Scientist: How does a nanobody grip a site that mixes aromatic rings, charges of both signs and exposed loop backbone? The target is an integron-associated effector binding protein domain-containing protein from Allomuricauda, possibly just one domain of it.

Target sequence: MDKHTGTLSIAEGVGFGPHTDFNRIKNWQLGENLEVIGTSDAQEQKITFRNIVIDDDYFIFRLSFSYNKLNLCEIFISPVPFEFNQDWNSWSYEDEMKHLEYCKAWLQKEVGETRDFDWGHIWCGYDSLGGFSSIKIRYS

Starting nanobody: QLQLVESGGGLVQAGGSMRLSCAASGTIINYDIGWHRQAPGKQRELVAKISNTSTEYDDSVKGRFTISRDNTKNTVYLQMNSLKVEDTAVYYCAARDSEINRGLYWGQGTQVTVSS

The two are predicted to dock like this:
């Protein structure tokens, strides 16, 4: 990730950042593209790129747009592929703490310890209500 | 964060029917929704699950229970027919983000009591 621009490269020649428009990326075919999800007011769109391989790890990038402008990037990291039909009984808190450490290690490599930038803010943590670990990039 | 509120539980005679509802605080289109139950002294078990493309049922309820969803009302239903005393439990609604397939959001539960 470029610390000055907030541009994140997810494949060769493929990147997005604070000024990315939904119309520019809506037709990208990366990993397992998921259906675009809008709100009832149709002013918000989401697109998810699933199982993108970066350095032998599997990534989910979920991009949320408000009025065609990127405002949120959610990142999930796993050493194994994300599955569509994972058993609901296989979840453990201990595994999610390992996933959290994966997210922290990746962020340390990408941007060091800085979390506040001119272009946005990065959060990394565990959602105790949903039982999952993620990175959230909220753009200014 | 998704919040889930169950309703529709209560007392019913064996052989009777009951409909449970699970109301979500936001859109459920990107969620898989399931019903679990926990009988006294037993572990919580998945009873039925619904995605946008499929449904799944525990063998003990197949043919008697039907799960359905109304994405416009952000609500999931469990229609329970031919109820048995063994169906007595607290029934919980649960949701999982279908894009991540990790973690679960839980409701508070609703009691179902089937009398003989």
């Amino acid at each position: 990730m470029d610390k000055h621009t907030g541009t994140l490269s997810i494949a060769e020649g493929v990147g997005f950042g604070p000024h990315t428009d939904f119309n520019r990326i809506k037709n990208w075919q990366l990993g397992e593209n998921l259906e675009v999800i809008g709100t009832s007011d149709a002013q918000e769109q989401k697109i998810t790129f699933r199982n993108i391989v970066i350095d032998d790890d599997y990534f989910i990038f979920r991009l949320s747009f408000s009025y065609n402008k990127l405002n949120l990037c959610e990142i999930f990291i796993s050493p194994v592929p994300f599955e569509f039909n994972q058993d609901w009984n296989s979840w453990s808190y201990e595994d999610e703490m390992k996933h959290l450490e994966y997210c922290k290690a990746w962020l340390q490599k990408e941007v060091g310890e800085t979390r506040d930038f001119d272009w946005g803010h990065i959060w990394c943590g565990y959602d105790s209500l949903g039982g999952f670990s993620s990175i959230k990039i909220r753009y200014s | 964060q998704l919040q889930l509120v169950e309703s529709g539980g209560g007392l019913v005679q064996a052989g009777g029917s009951m409909r449970l509802s699970c109301a979500a605080s936001g859109t459920i289109i990107n969620y898989d929704i399931g019903w679990h139950r926990q009988a006294p002294g037993k572990q919580r078990e998945l009873v039925a699950k619904i995605s946008n493309t499929s449904t799944e049922y525990d063998d003990s309820v197949k043919g008697r229970f039907t799960i359905s969803r109304d994405n416009t009302k952000n609500t999931v239903y469990l229609q329970m027919n031919s109820l048995k005393v063994e169906d007595t439990a607290v029934y919980y609604c649960a949701a999982r983000d279908s894009e991540i397939n990790r973690g679960l959001y839980w409701g508070q539960g609703t009691q179902v009591t089937v009398s003989s």

Colleague: Mostly through CDR3, its third binding loop. The structures and binding changes here are all computed, not measured. Numbering is sequential along each chain, with no antibody scheme. Each mutant is built on the baseline, the best design so far, and compared with it.

Scientist: What does Asn30Gly/Leu104Phe do?

Colleague: It is expected to help, and becomes the baseline. In CDR3, Phe104 keeps the leucine's contact with target Trp88 and its backbone hydrogen bond to target Gly130, while framework Leu46 now meets Trp88 too. In CDR1, Asn30 only grazed the target, and glycine makes no lasting contact. An aromatic ring may suit the tryptophan better, though either substitution could be responsible.

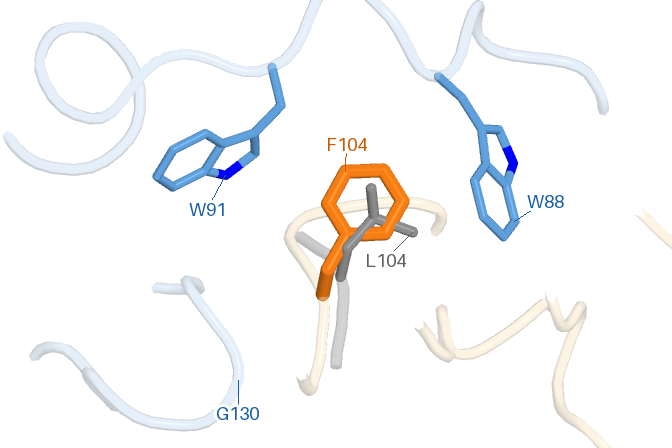
Leu104Phe, with the old side chain gray, the new one orange, and target Trp88, Trp91 and Gly130 blue. Each close-up shows one of several predicted models, with close polar atoms joined by dashes; a bond that most other predictions lack is treated as absent in the text.

Scientist: And Ile100Val/Phe104Tyr, both in CDR3?

Colleague: Predicted binding is sharply reduced. Ile100 rests against target Ile60, Arg62 and Phe76. Valine offers that patch one carbon less, and tyrosine adds a hydroxyl near target Trp88. The mutant cannot be placed reliably, so its contacts are unknown.

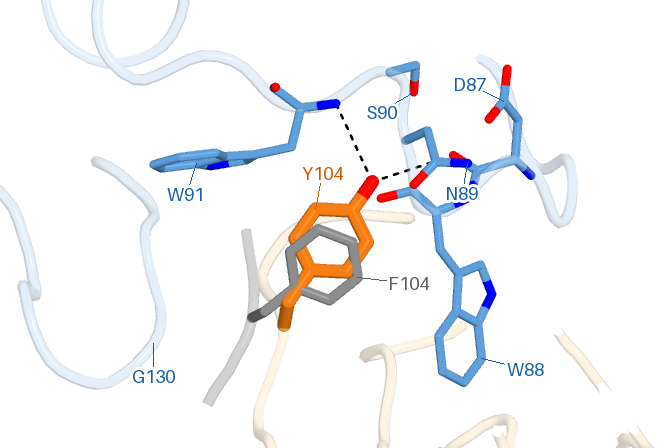
Phe104Tyr beside target Asp87 through Trp91, and Gly130.

Scientist: How does Lys49Ile/Tyr105Trp fare?

Colleague: It is expected to hurt. In CDR2, Ile49 still touches target Trp88 and adds Gln86. In CDR3, Trp105 keeps target Leu129 and Gly130 but loses Phe132. Elsewhere, binder Ala94 replaces Leu46 against Trp88, and packing against target Thr48 and His99 disappears. The larger ring may seat the loop less well.

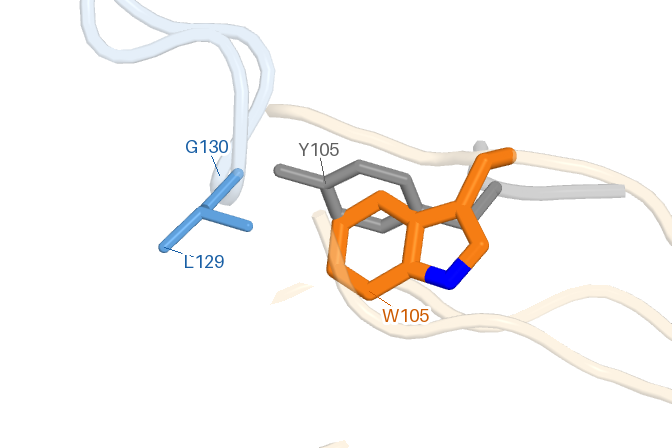
Tyr105Trp near target Leu129 and Gly130, with the old binder laid onto the new pose.

Scientist: What about Arg102Lys/Tyr105Asn?

Colleague: Predicted binding falls steeply. Lys102 preserves this CDR3 arginine's salt bridge to target Glu96 and hydrogen bond to His99, but stops packing against them and touches Phe132. Asn105 hydrogen-bonds to the backbone of target Leu129 while giving up Gly130 and Phe132, and binder Phe104 loses its backbone bond. Keeping the charge is apparently not enough when the surrounding fit changes.

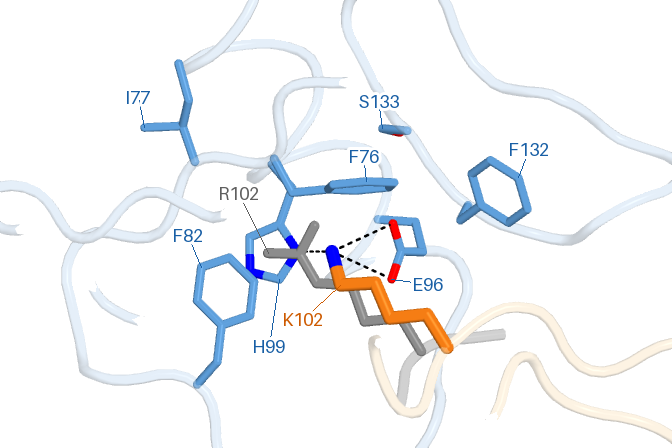
Arg102Lys among target Phe82, Glu96, His99 and Phe132.

Scientist: What happens with Lys49Val/Gly103Met?

Colleague: This pair is expected to hurt badly, and no dependable complex emerges. Lys49 lay against target Trp88, while Gly103 in CDR3 just brushed target Trp91, Gly130 and Gly131. Glycine takes little space and permits unusual backbone angles, so methionine might crowd or strain the loop, although the valine could also contribute.

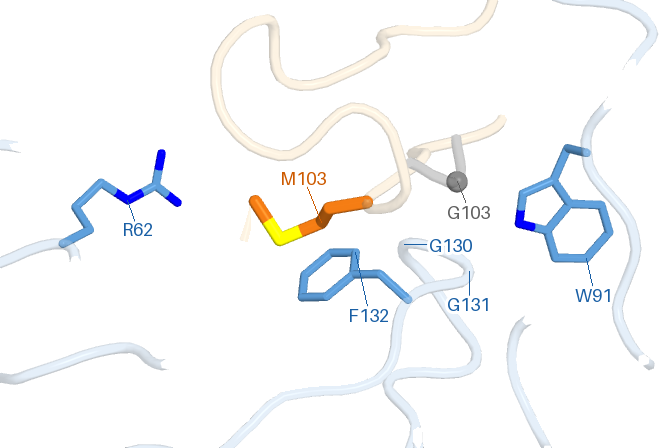
Gly103Met laid onto the earlier design's pose, near target Trp91, Gly130 and Gly131.

Scientist: And Thr55Ala/Asn101Gln?

Colleague: Predicted binding is improved, and both substitutions join the baseline. Asn101 in CDR3 hydrogen-bonded to the backbone of target Glu83 and Phe84. Gln101, one methylene longer, bonds to the backbone of target Gln86 and lies against Phe84 and Gln86. Position 55 in CDR2 has no persistent contact either way, so the amide's extra reach is the likelier explanation, though it is not isolated.

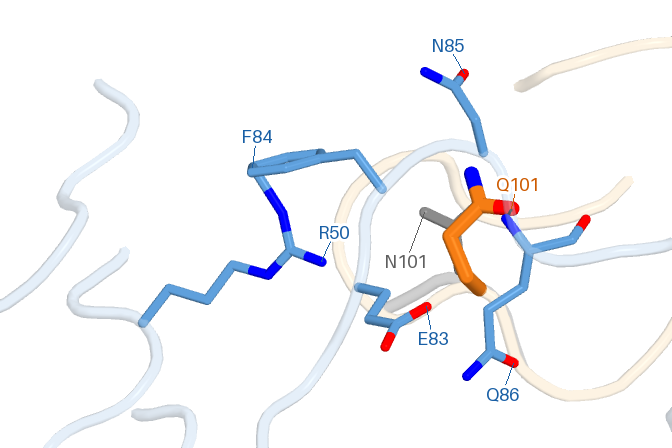
Asn101Gln beside target Arg50 and Glu83 through Gln86.

Scientist: What comes of Gln101Ser/Phe104Leu?

Colleague: Predicted binding is reduced. The short Ser101 bonds to the backbone of target Glu83 and touches Phe84, but no longer reaches Gln86. Leu104 retains target Trp88 and Gly130 while losing Trp91, which the baseline's phenylalanine touches. Binder Ala94 and Arg96 gain contacts, seemingly too little to compensate.

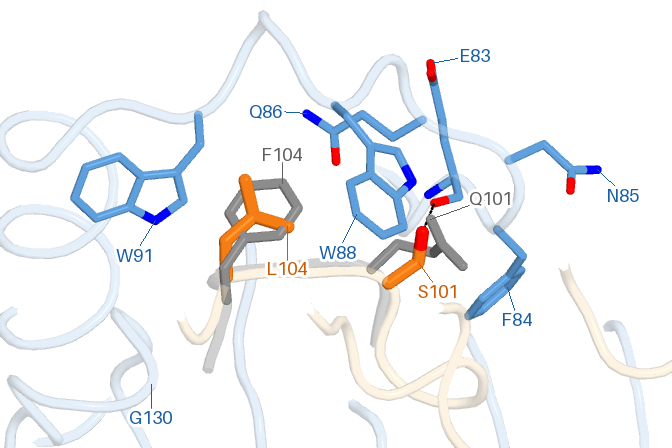
Gln101Ser/Phe104Leu with target Glu83, Phe84, Gln86, Trp88 and Trp91.

Scientist: And with histidine, in Gln101His/Phe104Leu?

Colleague: That is expected to hurt greatly, and leaves no trustworthy pose. Since the previous mutant also carried leucine, the larger drop points to histidine. Its rigid ring may be unable to follow the flexible glutamine to the backbone of target Gln86.

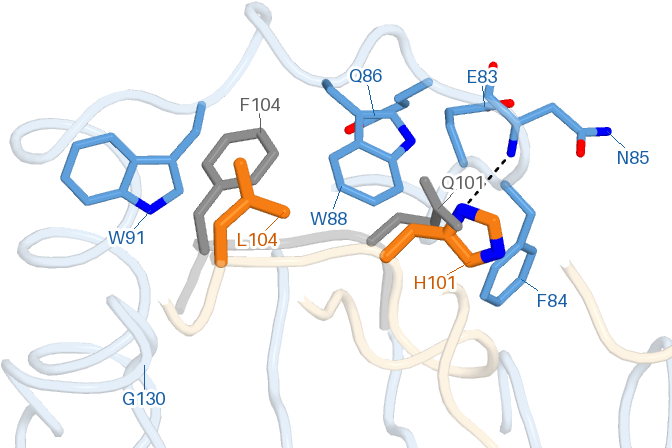
Gln101His/Phe104Leu with target Phe84, Gln86, Trp88 and Trp91.

Scientist: How about Arg96Asn/Gln101Ser?

Colleague: Predicted binding is much reduced. In CDR3, Asn96 touches target Trp88 as arginine did, while Ser101 bonds to the backbone of target Glu83 and Phe84 and loses Gln86. These contacts hardly explain so large a drop. Perhaps the tryptophan's electron-rich ring prefers arginine's broad, positive group to a small amide.

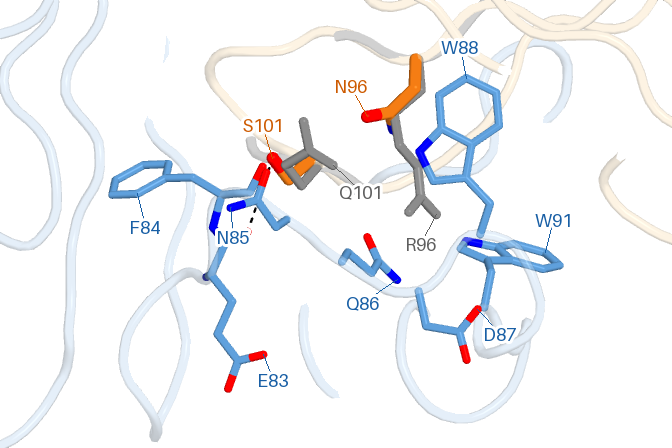
Arg96Asn/Gln101Ser along target Glu83 through Trp88, and Trp91.

Scientist: What does Ile33Met/Ser51Asn do?

Colleague: It is expected to help, and both substitutions are carried into the baseline. Position 33 in CDR1 only skims target Trp88 before and after, and position 51 in CDR2 has no stable contact in either form. Binder Arg102 gains a hydrogen bond to the backbone of target Ile77. An indirect adjustment of CDR3 is possible, but the substituted residues' own contacts don't explain the gain.

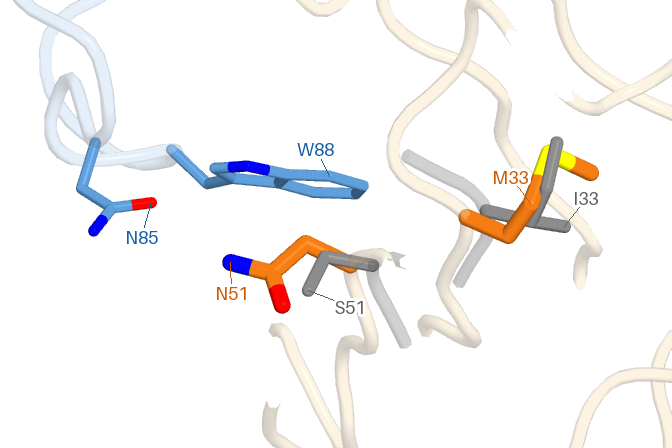
Ile33Met/Ser51Asn with target Asn85 and Trp88.

Scientist: How does Ile100Val/Phe104Tyr behave on this baseline?

Colleague: Predicted binding again drops sharply, this time with an interpretable structure. Val100 keeps target Ile60 and Phe76 but loses Arg62. Tyr104 adds target Trp91 and a hydrogen bond to the backbone of Trp88. Meanwhile, binder Gln101 stops packing against target Gln86, and Arg102 trades its backbone partner, target Ile77, for Ser133. The added contacts may come at the expense of the loop's overall fit.

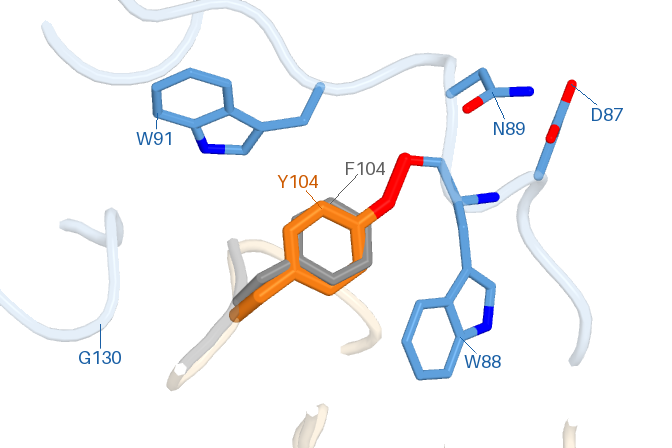
Phe104Tyr near target Trp88, Trp91 and Gly130.

Scientist: What is the effect of Gly103Asn/Phe104Leu?

Colleague: Predicted binding is greatly reduced, with no credible placement. Asparagine adds a side chain where glycine skirted target Trp91, Gly130 and Gly131, and leucine removes the ring beside target Trp88. Crowding at 103 is again plausible but unproven.

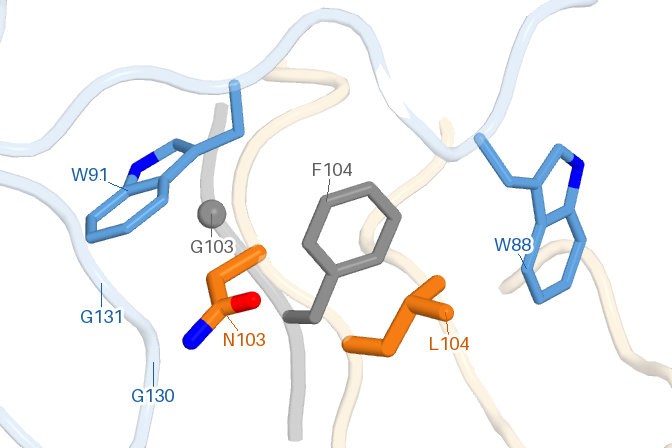
Gly103Asn/Phe104Leu with target Trp88, Trp91, Gly130 and Gly131.

Scientist: What about Arg102Leu/Phe104Tyr?

Colleague: It is expected to hurt severely. Leu102 nestles against target Phe76 and Phe82, but cannot make arginine's salt bridge to Glu96 or its hydrogen bonds to His99 and Ile77. Tyr104 adds target Trp91, and binder Gln101 exchanges its backbone partners, target Phe84 and Gln86, for Asn85. Hydrophobic contact seems a poor replacement for the arginine's polar network, though tyrosine may share the blame.

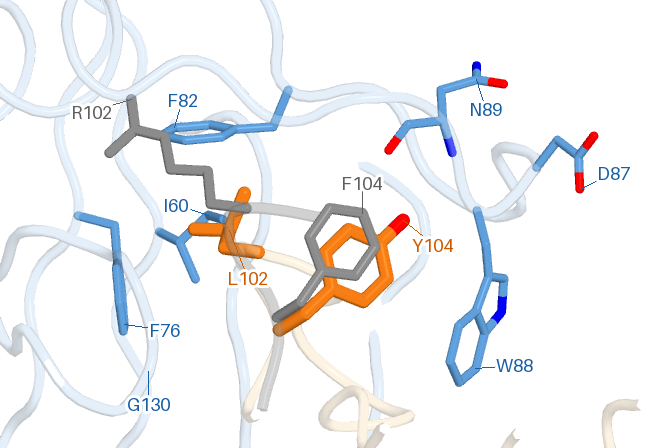
Arg102Leu/Phe104Tyr with target Phe76, Phe82, Trp88 and Gly130.

Scientist: And Asp97Ile/Phe104Tyr?

Colleague: Predicted binding is far lower, and the pose is uncertain. Asp97 in CDR3 formed a salt bridge with target Arg62, which isoleucine cannot supply. That loss may matter, but every mutant carrying Tyr104 has fared similarly.

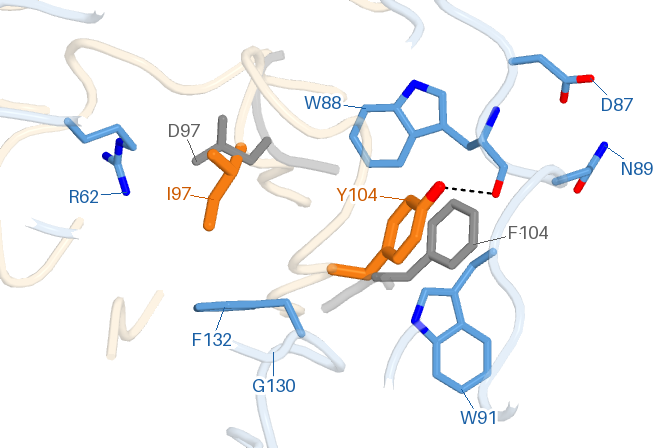
Asp97Ile/Phe104Tyr with target Arg62, Trp88 and Trp91.

Scientist: How does Arg96Gly/Glu99Val fare?

Colleague: It is expected to hurt a great deal, with no reliable structure. Arg96 lay against target Trp88 and bonded to the backbone of Gln86. Glu99 in CDR3 hydrogen-bonded to target Thr48 and paired with Arg62. Valine removes a possible repulsion from target Glu35, but also those side-chain bonds.

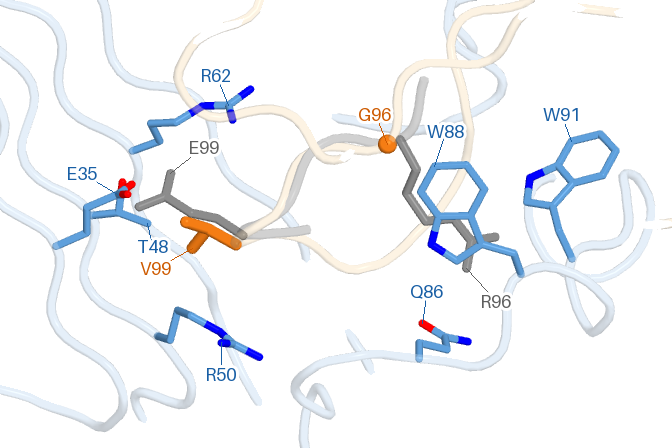
Arg96Gly/Glu99Val with target Glu35, Thr48, Arg62, Gln86 and Trp88.

Scientist: And Arg96Ile/Arg102Thr?

Colleague: Predicted binding is strongly reduced. Ile96 touches target Gln86 and Trp88 without the hydrogen bond. Thr102 manages only a hydrogen bond to target Glu96, losing the salt bridge along with Ile77, Phe82 and His99. New contacts from binder Asp32, His36 and Leu46 apparently cannot replace the two arginines.

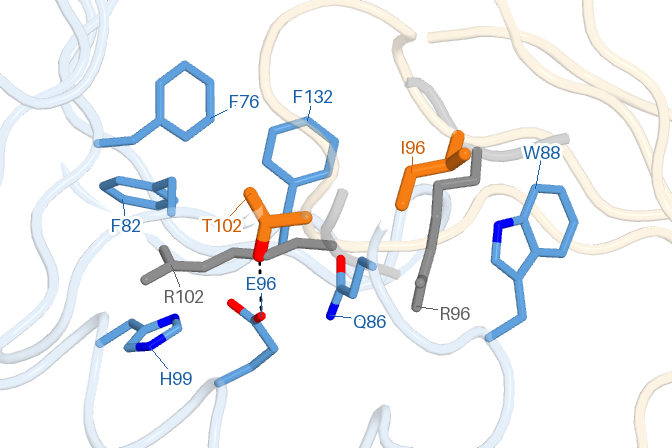
Arg96Ile/Arg102Thr with target Phe82, Gln86, Trp88, Glu96 and His99.

Scientist: What happens with Glu99Leu/Ile100Phe?

Colleague: A large loss of binding is predicted, and the complex is too uncertain to read. Leucine cannot pair with target Arg62 as glutamate did, and phenylalanine may be too bulky for isoleucine's place against target Ile60 and Phe76.

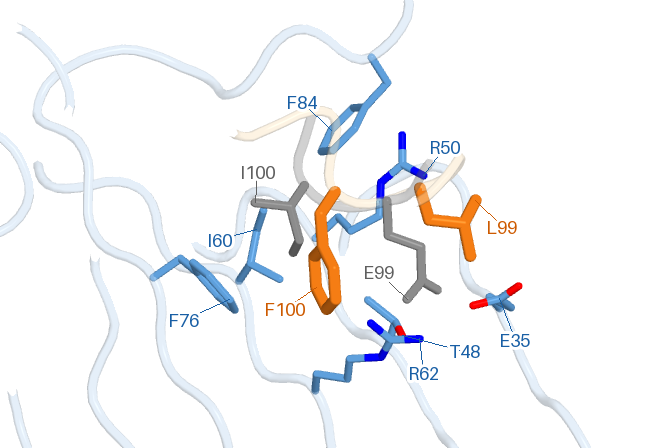
Glu99Leu/Ile100Phe with target Thr48, Ile60, Arg62 and Phe76.

Scientist: What about Gly34Tyr/Arg96His?

Colleague: It is expected to hurt considerably, with no convincing pose. Gly34 in CDR1 lightly contacts target Trp88, so tyrosine might intrude on that ring's space. Histidine, shorter than arginine and mostly neutral, may miss the backbone of target Gln86.

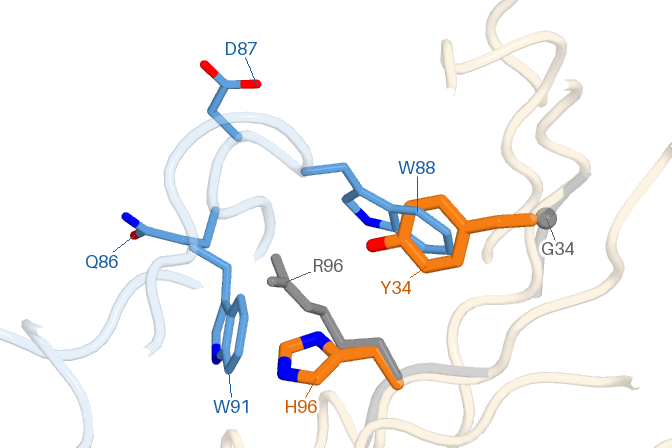
Gly34Tyr/Arg96His laid onto the earlier design's pose, near target Gln86, Trp88 and Trp91.

Scientist: Which design is best overall?

Colleague: The one carrying Asn30Gly/Ile33Met/Ser51Asn/Thr55Ala/Asn101Gln/Leu104Phe. Its predicted binding is much improved over the start, and its interface is modelled with confidence.

Final nanobody: QLQLVESGGGLVQAGGSMRLSCAASGTIIGYDMGWHRQAPGKQRELVAKINNTSAEYDDSVKGRFTISRDNTKNTVYLQMNSLKVEDTAVYYCAARDSEIQRGFYWGQGTQVTVSS

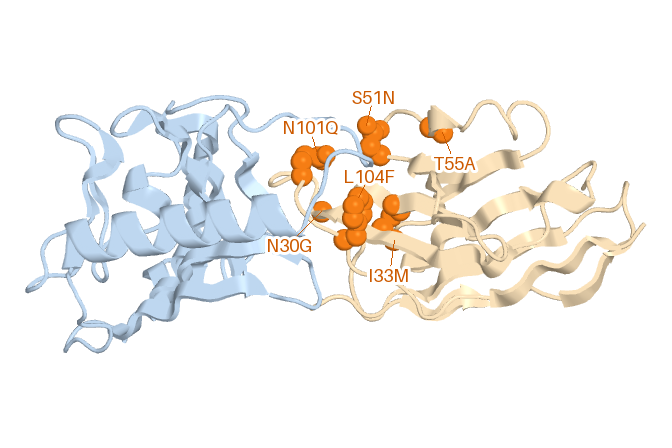
The whole final complex, with the target pale blue, the binder pale orange and side chains that differ from the start as orange spheres.

Scientist: So what does this target want from a binder?

Colleague: The predictions favor surrounding target Trp88 with binder His36, Leu46, Lys49, Arg96 and Phe104. Along CDR3, they favor acids at 97 and 99 for target Arg62, isoleucine at 100 for target Ile60 and Phe76, and glutamine at 101 for the backbone of target Phe84 and Gln86. Arginine at 102 suits target Glu96 and His99, and tyrosine at 105 covers target Leu129, Gly130 and Phe132.

They disfavor mutants that remove those CDR3 charges, enlarge binder Gly34 or Gly103, resize Ile100 or Tyr105, or add a hydroxyl to Phe104. Because the substitutions come in pairs, each single-position preference remains an inference.